# Nanobody replacements against a bacterial 5'-deoxynucleotidase

Target, 5'-deoxynucleotidase: MTQRIDAQMAFLLEADQLKSVLRASRLIDGSRRENSAEHSWHIMLYALVLADQAGPDVNINRVLKMLLLHDLVEIDAGDAPIHGDVDHAAMAAKEIAAADRLFAMLPDGQAQEFRALWDEFEAAQTGDARFAKAIDRIQVPVANLASGGGTWAEYNVTMDQLEQRVGTPIKRGAPGLWDWLLPRLKAFFAPSGQA

Starting nanobody (both chains are numbered sequentially): QVQLVESGGGLVQAGDSLTLSCAASGRTSSIRTSGWFRQHPGKEREFVASIVWLDGSTYYADSVKGRFTISRDDVKNMVYLQMNSLKPEDTAVYYCAAILFVVRGGSAEVYAYWGQGTQVTVSS

The predicted pose of the binder on its target:
């Protein structure tokens, strides 16, 4: 008979593999690609530090849990860059299958609780999920601005694509963050004056 | 955080040259873009010049292009504005500014750190 702790430890050992999933984004210093585990850590810190940009009814502890869990499916499905050429329906199906497998490793009750947090984040309809999604979307643009563009040149990203793919979810979940970010994106993509 | 102090302002005659300096202290390794802005009496601060620290790219307002040159010294954490062929229209308070992100020029609203300003007066 598997004890509750044995099932929980199996899940935690499985989750270690997220550290080996490489993202398209590099660290700000350009030294290596960011992994999905450290991305999840960094956006949790964003959510904690930027919590005062959330609406008054947003539960920051639930946001942190959603962000912590949201990319575990990448253990099976891999990372799909937002600007890449990706079959989104096929990727979504892989992620659902991964969620079915991974969260079911946990004991009853806990499995359903963690799956519900993942489902809520993916649906992006609650205030908590909207803020979580906004935080998840702002980290890469901030890093790219700090590094001088990051993957934007590699993926031929335009300002219009950024507004659609990044701006829409940020405006929805954290409009103050978008108001801060937009002028800085414009200043990067459309220089004023030249030598 | 980051502190900026301008120097080198003063009174000069039209056609003269002047060099402004901006000393940065604090967490200077985080600076990505430095700029110079100026403010005429009763007006908003307007962009003059900027430099990107990572690659040295420079950007200038049309009104100063060809006359002004922005440069930097990484070791001393200094940014300079060489102003040549000065005109009475260049009379303003000049501000050094910085931001922790790469921007290419940009309006005053995107810059996070500011000096107190230095007066430049160009007489006819």
């Amino acid at each position: 008979m598997t004890q509750r702790i044995d099932a929980q430890m199996a899940f935690l050992l499985e989750a270690d593999q997220l550290k080996s999933v490489l993202r398209a984004s590099r660290l700000i210093d350009g030294s290596r690609r960011e992994n999905s585990a450290e991305h999840s850590w960094h956006i949790m810190l964003y959510a904690l530090v930027l919590a005062d940009q959330a609406g008054p009814d947003v539960n920051i502890n639930r946001v942190l849990k959603m962000l912590l869990l949201h990319d575990l499916v990448e253990i099976d499905a891999g990372d799909a860059p937002i600007h890449g050429d990706v079959d989104h329906a096929a990727m979504a199906a892989k992620e659902i299958a991964a969620a079915d497998r991974l969260f079911a490793m946990l004991p009853d009750g806990q499995a359903q609780e963690f799956r519900a947090l993942w489902d809520e984040f993916e649906a992006a309809q609650t205030g908590d999920a909207r803020f979580a999604k906004a935080i998840d979307r702002i980290q890469v643009p901030v890093a790219n601005l700090a590094s001088g563009g990051g993957t934007w040149a590699e993926y031929n990203v335009t300002m219009d694509q950024l507004e659609q793919r990044v701006g829409t979810p940020i405006k929805r979940g954290a409009p103050g963050l978008w108001d801060w970010l937009l002028p800085r994106l414009k200043a990067f993509f459309a220089p004023s004056g030249q030598a | 955080q980051v502190q900026l102090v301008e120097s080198g302002g003063g009174l000069v005659q039209a056609g003269d040259s002047l060099t402004l300096s901006c000393a940065a202290s604090g967490r200077t390794s985080s600076i990505r873009t430095s700029g110079w802005f100026r403010q005429h009496p009763g007006k908003e601060r307007e962009f003059v010049a900027s430099i990107v620290w990572l690659d040295g790219s420079t950007y200038y307002a049309d009104s100063v292009k060809g006359r002004f040159t922005i440069s930097r010294d990484d070791v001393k954490n200094m940014v300079y504005l060489q102003m040549n062929s000065l005109k009475p229209e260049d009379t303003a308070v000049y501000y050094c500014a910085a931001i922790l992100f790469v921007v290419r020029g940009g309006s005053a609203e995107v810059y996070a750190y500011w000096g107190q300003g230095t007066q430049v007066t160009v007489s006819s």

All structures and binding outcomes here are computed predictions, not laboratory measurements.

## Trial 1: R32S/R104K

The reference, meaning the best design so far, is initially the starting nanobody. Its R32 (CDR1) hydrogen-bonds to the backbone of target A146. Its R104 (CDR3) hydrogen-bonds to target A187, F188 and S192 and rests against P191. Is this variant an upgrade or a downgrade?

Prediction: A large downgrade. No reliable pose emerges. Serine may be too short to replace arginine's bond, though neither replacement is tested alone.

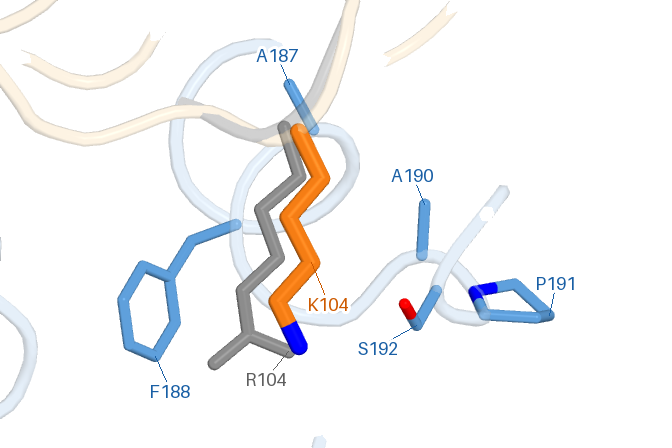
R104K, old side chain gray and new orange, with target A187, F188 and A190 to S192 in blue. Here and below, any dashes link polar atoms that lie close in one sampled model; only those that persist from model to model count as bonds in the text.

## Trial 2: T58Y/F101Y/R104L/G106A

Binder F101 (CDR3) nestles against target V142, L145, A146 and W180. Binder G106 bonds through its backbone to target S192, R104 bonds nearby, and T58 (CDR2) makes no lasting contact. Would this be a gain or a loss for binding?

Prediction: A large loss. The model cannot place the variant confidently. Tyrosine's hydroxyl may suit the hydrophobic patch poorly, among other possible causes.

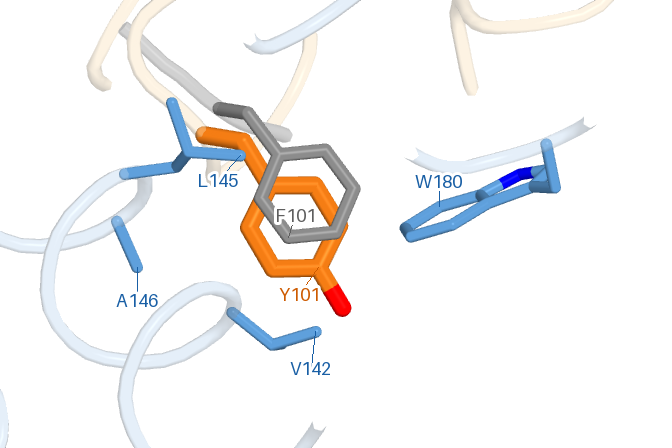
F101Y with target V142, L145, A146 and W180.

## Trial 3: R32K/L54I/D55G/R104V

Both bonding arginines change, along with CDR2's L54, which touches target S147, and D55, which has no steady partner. Claim: variant and reference bind about equally. True or false?

Prediction: False; the variant binds far worse. Its placement is uncertain. Lysine may not reproduce binder R32's bond, and valine lacks R104's reach.

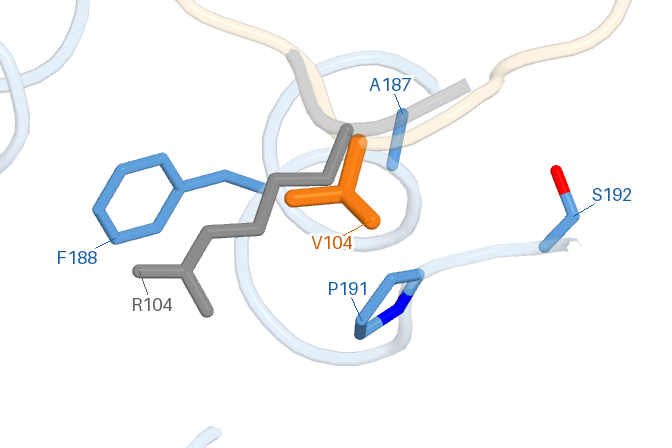
R104V, overlaid on the reference pose, with target A187, F188, P191 and S192.

## Trial 4: R32H/T58I/Y59K/F101L

Binder Y59 (CDR2) leans on target P191, unlike T58, which has no regular contact. Binder R32 and F101 both meet target A146. Up, down or flat for binding?

Prediction: Sharply down. No dependable complex appears. Shrinking both binder R32 and F101 plausibly loosens the hold around target A146.

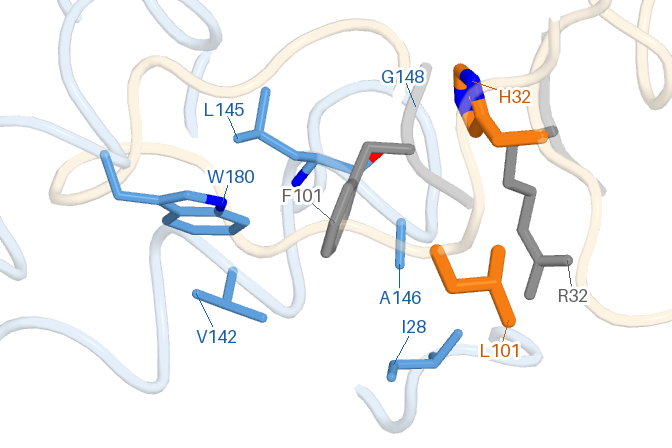
F101L and R32H, overlaid on the reference pose, near target V142, L145, A146 and W180.

## Trial 5: Y59L/F101M/V102W/R104S

Binder V102 (CDR3) pairs backbones with target L145 and touches G148 and F188. Binder Y59 and R104 share target P191, while F101 covers the hydrophobic patch. Does this strengthen or weaken the complex?

Prediction: Weakens it greatly. The pose is unresolved. Tryptophan may be too bulky for valine's place, but three other contacts change simultaneously.

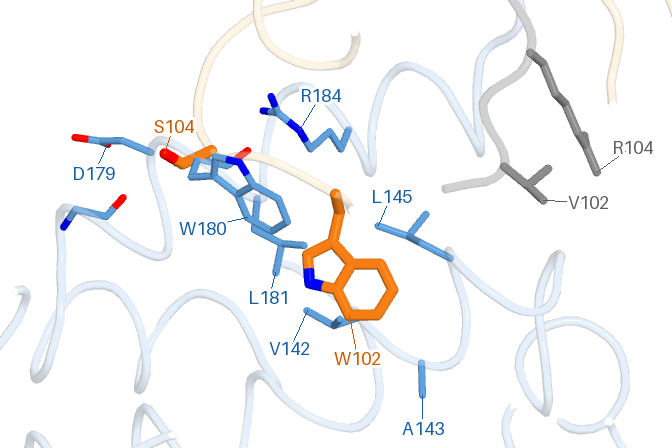
V102W and R104S, overlaid on the reference pose, with target residues including L145, W180 and R184.

## Trial 6: L54I/D55R/V103P/V110I

In CDR3, V103 touches target A187, and V110 lies against target P183 and R184. Binder L54 meets target S147; D55 has no stable contact. Upgrade or downgrade?

Prediction: A large downgrade. No convincing pose is found. Proline could distort the loop between binder V102 and R104, which both make backbone hydrogen bonds.

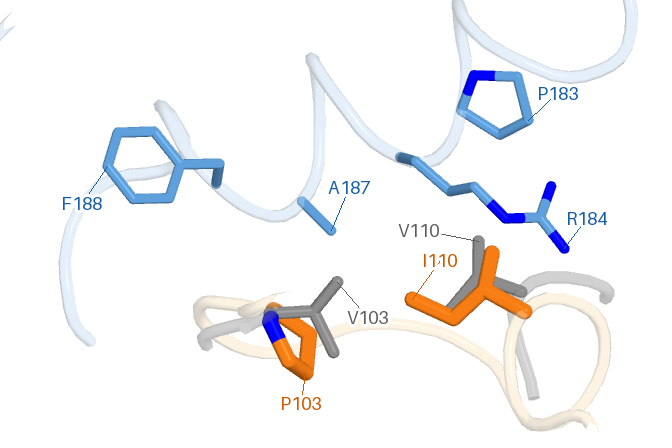
V110I and V103P with target P183, R184, A187 and F188.

## Trial 7: R32K/L100P/V103P/G105T

In CDR3, L100 grazes target A146, G105 brushes target S192, and V103 sits on target A187. Binder R32 bonds to target A146. A gain or a loss?

Prediction: A heavy loss. The binding arrangement is unclear. Adding two prolines and removing a flexible glycine may reshape CDR3, and binder R32 is gone too.

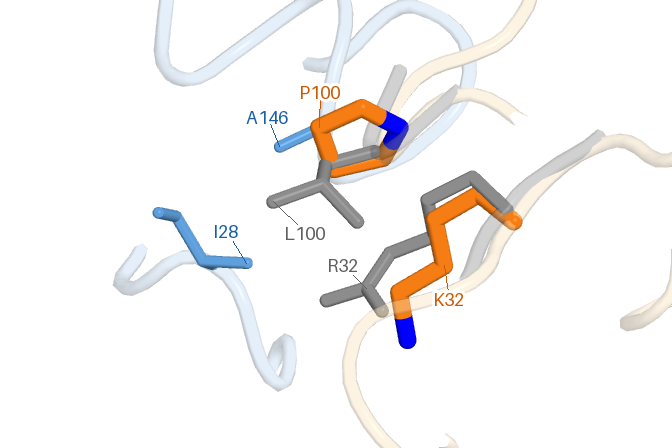
R32K and L100P, overlaid on the reference pose, with target I28 and A146.

## Trial 8: L54I/L100F

Binder L54 rests on target S147, and binder L100 only skims target A146. Claim: variant and reference bind about equally. True or false?

Prediction: False; the variant binds better and becomes the reference, carrying both replacements forward. Binder I54 lightly touches target S147 and G148, F100 still skims target A146, and F101 now also reaches target R184. The larger ring may help seat its neighbour, but these faint contacts do not clearly explain the gain.

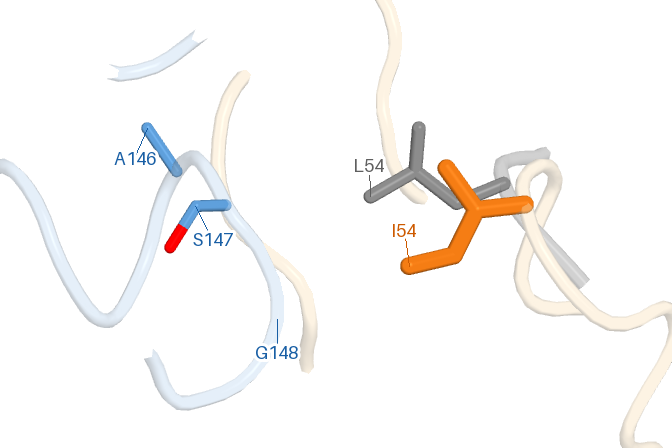
L54I with target A146, S147 and G148.

## Trial 9: R32Y/I54H/V102F/E109I

Binder R32 now both bonds to and presses on target A146, while I54 grazes target S147 and G148. Binder V102 pairs with target L145. Binder E109 (CDR3) touches target P183 and bonds through its backbone to R184. Is binding up, down or flat?

Prediction: Far down. The variant finds no trustworthy pose. Aromatic rings may crowd the sites that binder R32 and V102 occupied.

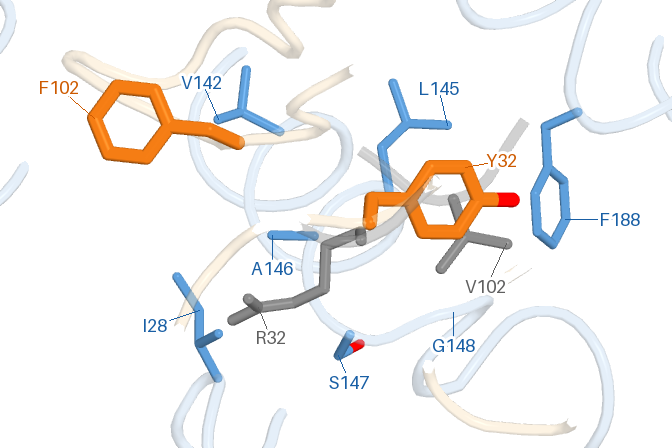
V102F and R32Y, overlaid on the reference pose, near target L145, A146, G148 and F188.

## Trial 10: Y59R/F101L

In the reference, Y59 lies against target S192, and F101 contacts target V142, L145, A146, W180 and R184. Does this strengthen or weaken the complex?

Prediction: Weakens it. Binder R59 still meets target S192, but L101 misses target V142. Binder F100 gains contact with target W180, while R32 stops packing against target A146. Leucine probably fills the patch less completely, though Y59R may contribute.

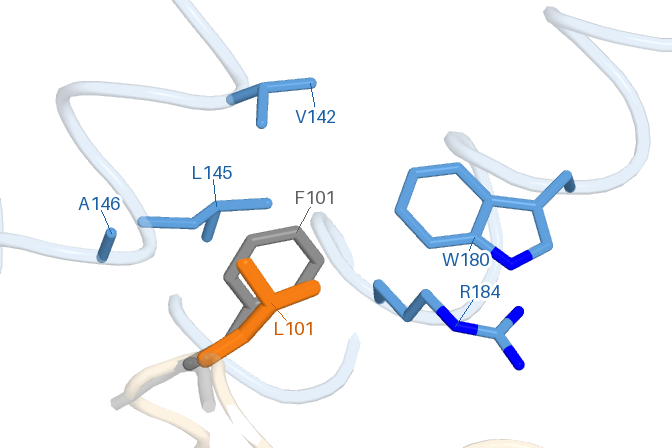
F101L with target V142, L145, A146, W180 and R184.

## Trial 11: V103P/E109D

Binder V103 touches target A187; binder E109 meets target P183 and R184. Upgrade or downgrade?

Prediction: A large downgrade. The pose cannot be pinned down. Proline is the likelier cause, since it removes a backbone NH and constrains the loop, whereas aspartate keeps glutamate's charge.

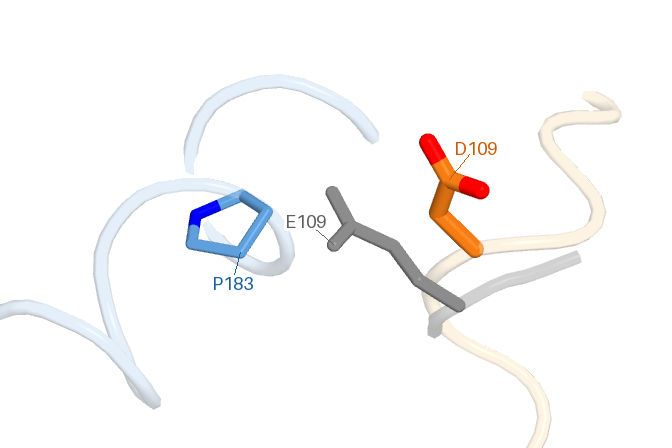
E109D with target P183.

## Trial 12: Y59K/F101T

Binder Y59 contacts target S192, and binder F101 spans the patch from target V142 to W180. A gain or a loss for binding?

Prediction: A large loss. No credible pose results. Small, polar threonine probably covers this surface even less well than leucine, although position 59 also differs.

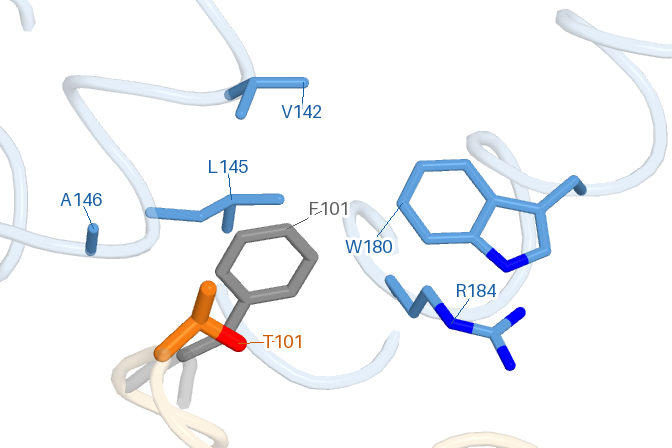
F101T, overlaid on the reference pose, with target V142, L145, A146, W180 and R184.

## Trial 13: F101Y/R104E/E109F/V110W

Binder F101 occupies the hydrophobic patch, R104 bonds to the backbone of target A187 and F188, and E109 and V110 flank target P183 and R184. Claim: variant and reference bind about equally. True or false?

Prediction: False; the variant binds much worse. Its position remains doubtful. Glutamate's side chain cannot donate bonds to backbone carbonyls, and the added bulk may crowd the target helix.

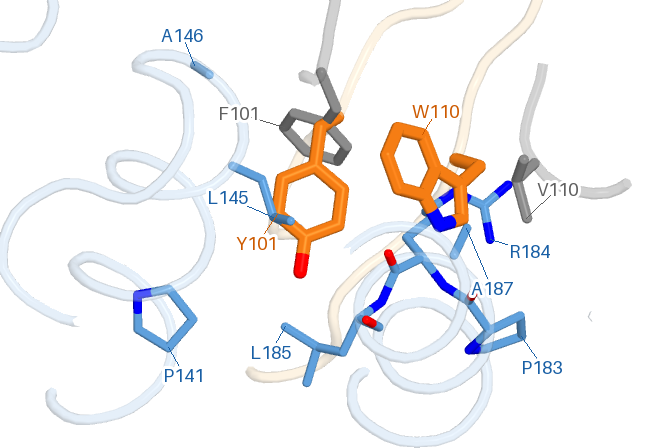
F101Y and V110W, overlaid on the reference pose, near target L145, A146, P183 and R184.

## Trial 14: V102D/R104Q

Binder V102 pairs with target L145 and touches G148 and F188. Binder R104 bonds to target A187 and F188. Up, down or flat for binding?

Prediction: Steeply down. No firm pose is obtained. Burying aspartate beside target F188 is probably costly, and glutamine removes a positive charge.

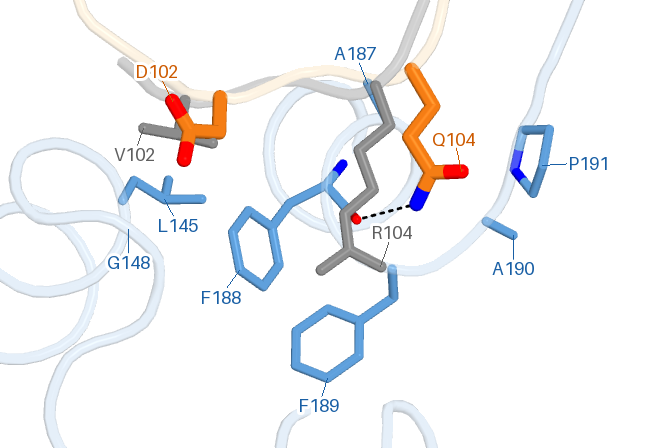
R104Q and V102D with target residues including L145, G148, A187 and F188.

## Trial 15: V103I/R104K/E109D/V110I

Binder V103 touches target A187, and binder R104 bonds to target A187 and F188. Binder E109 and V110 both meet target P183 and R184. Does this strengthen or weaken the complex?

Prediction: Strengthens it, and all four replacements are kept. Both isoleucines retain the valines' partners. Binder K104 keeps the backbone bond to target A187, packs against F188 and A190, and now bonds to A190's backbone instead of F188's. Binder D109 merely grazes target R184, while F100 gains contact with target W180.

Slightly fuller packing may explain the gain, but no replacement is isolated. Lysine and aspartate are tolerated here, which points toward R32S in trial 1 and V103P in trial 11 as the likelier problems.

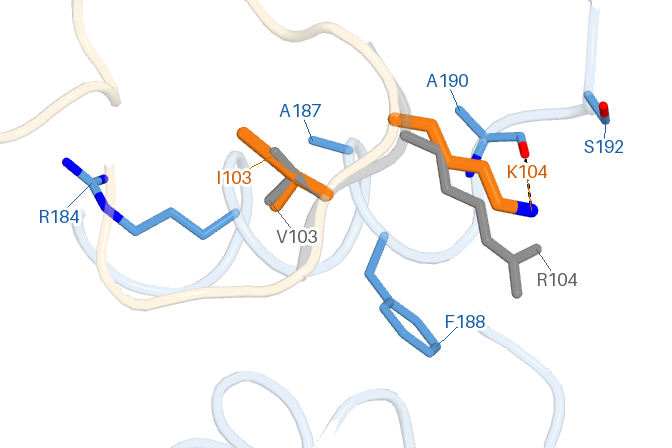
R104K and V103I with target R184, A187, F188, A190 and S192.

## What this target wants from a binder

The best design overall carries L54I/L100F/V103I/R104K/E109D/V110I. It is predicted to bind better than the start, with moderate confidence in its interface.

Final sequence: QVQLVESGGGLVQAGDSLTLSCAASGRTSSIRTSGWFRQHPGKEREFVASIVWIDGSTYYADSVKGRFTISRDDVKNMVYLQMNSLKPEDTAVYYCAAIFFVIKGGSADIYAYWGQGTQVTVSS

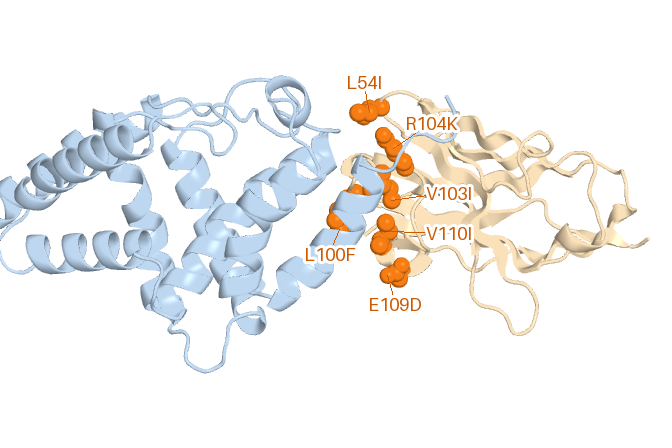
The final complex, target pale blue and binder pale orange, with side chains that differ from the start as orange spheres.

The predictions favor a hydrophobic CDR3 laid against the target's helices. Binder F101 covers target V142, L145, A146, W180 and R184, with F100 alongside at W180. Compact V102 pairs with target L145's backbone. Branched aliphatic side chains suit binder 103, against target A187, and 110, against target P183 and R184.

They also favor arginine at binder 32, bonding to target A146, and a long, positive side chain at binder 104, near target F188.

Every variant that replaces binder R32, F101 or V102, puts proline in CDR3, or removes the positive charge at 104 is predicted to bind worse. Those changes are best avoided, though each is seen only alongside other replacements.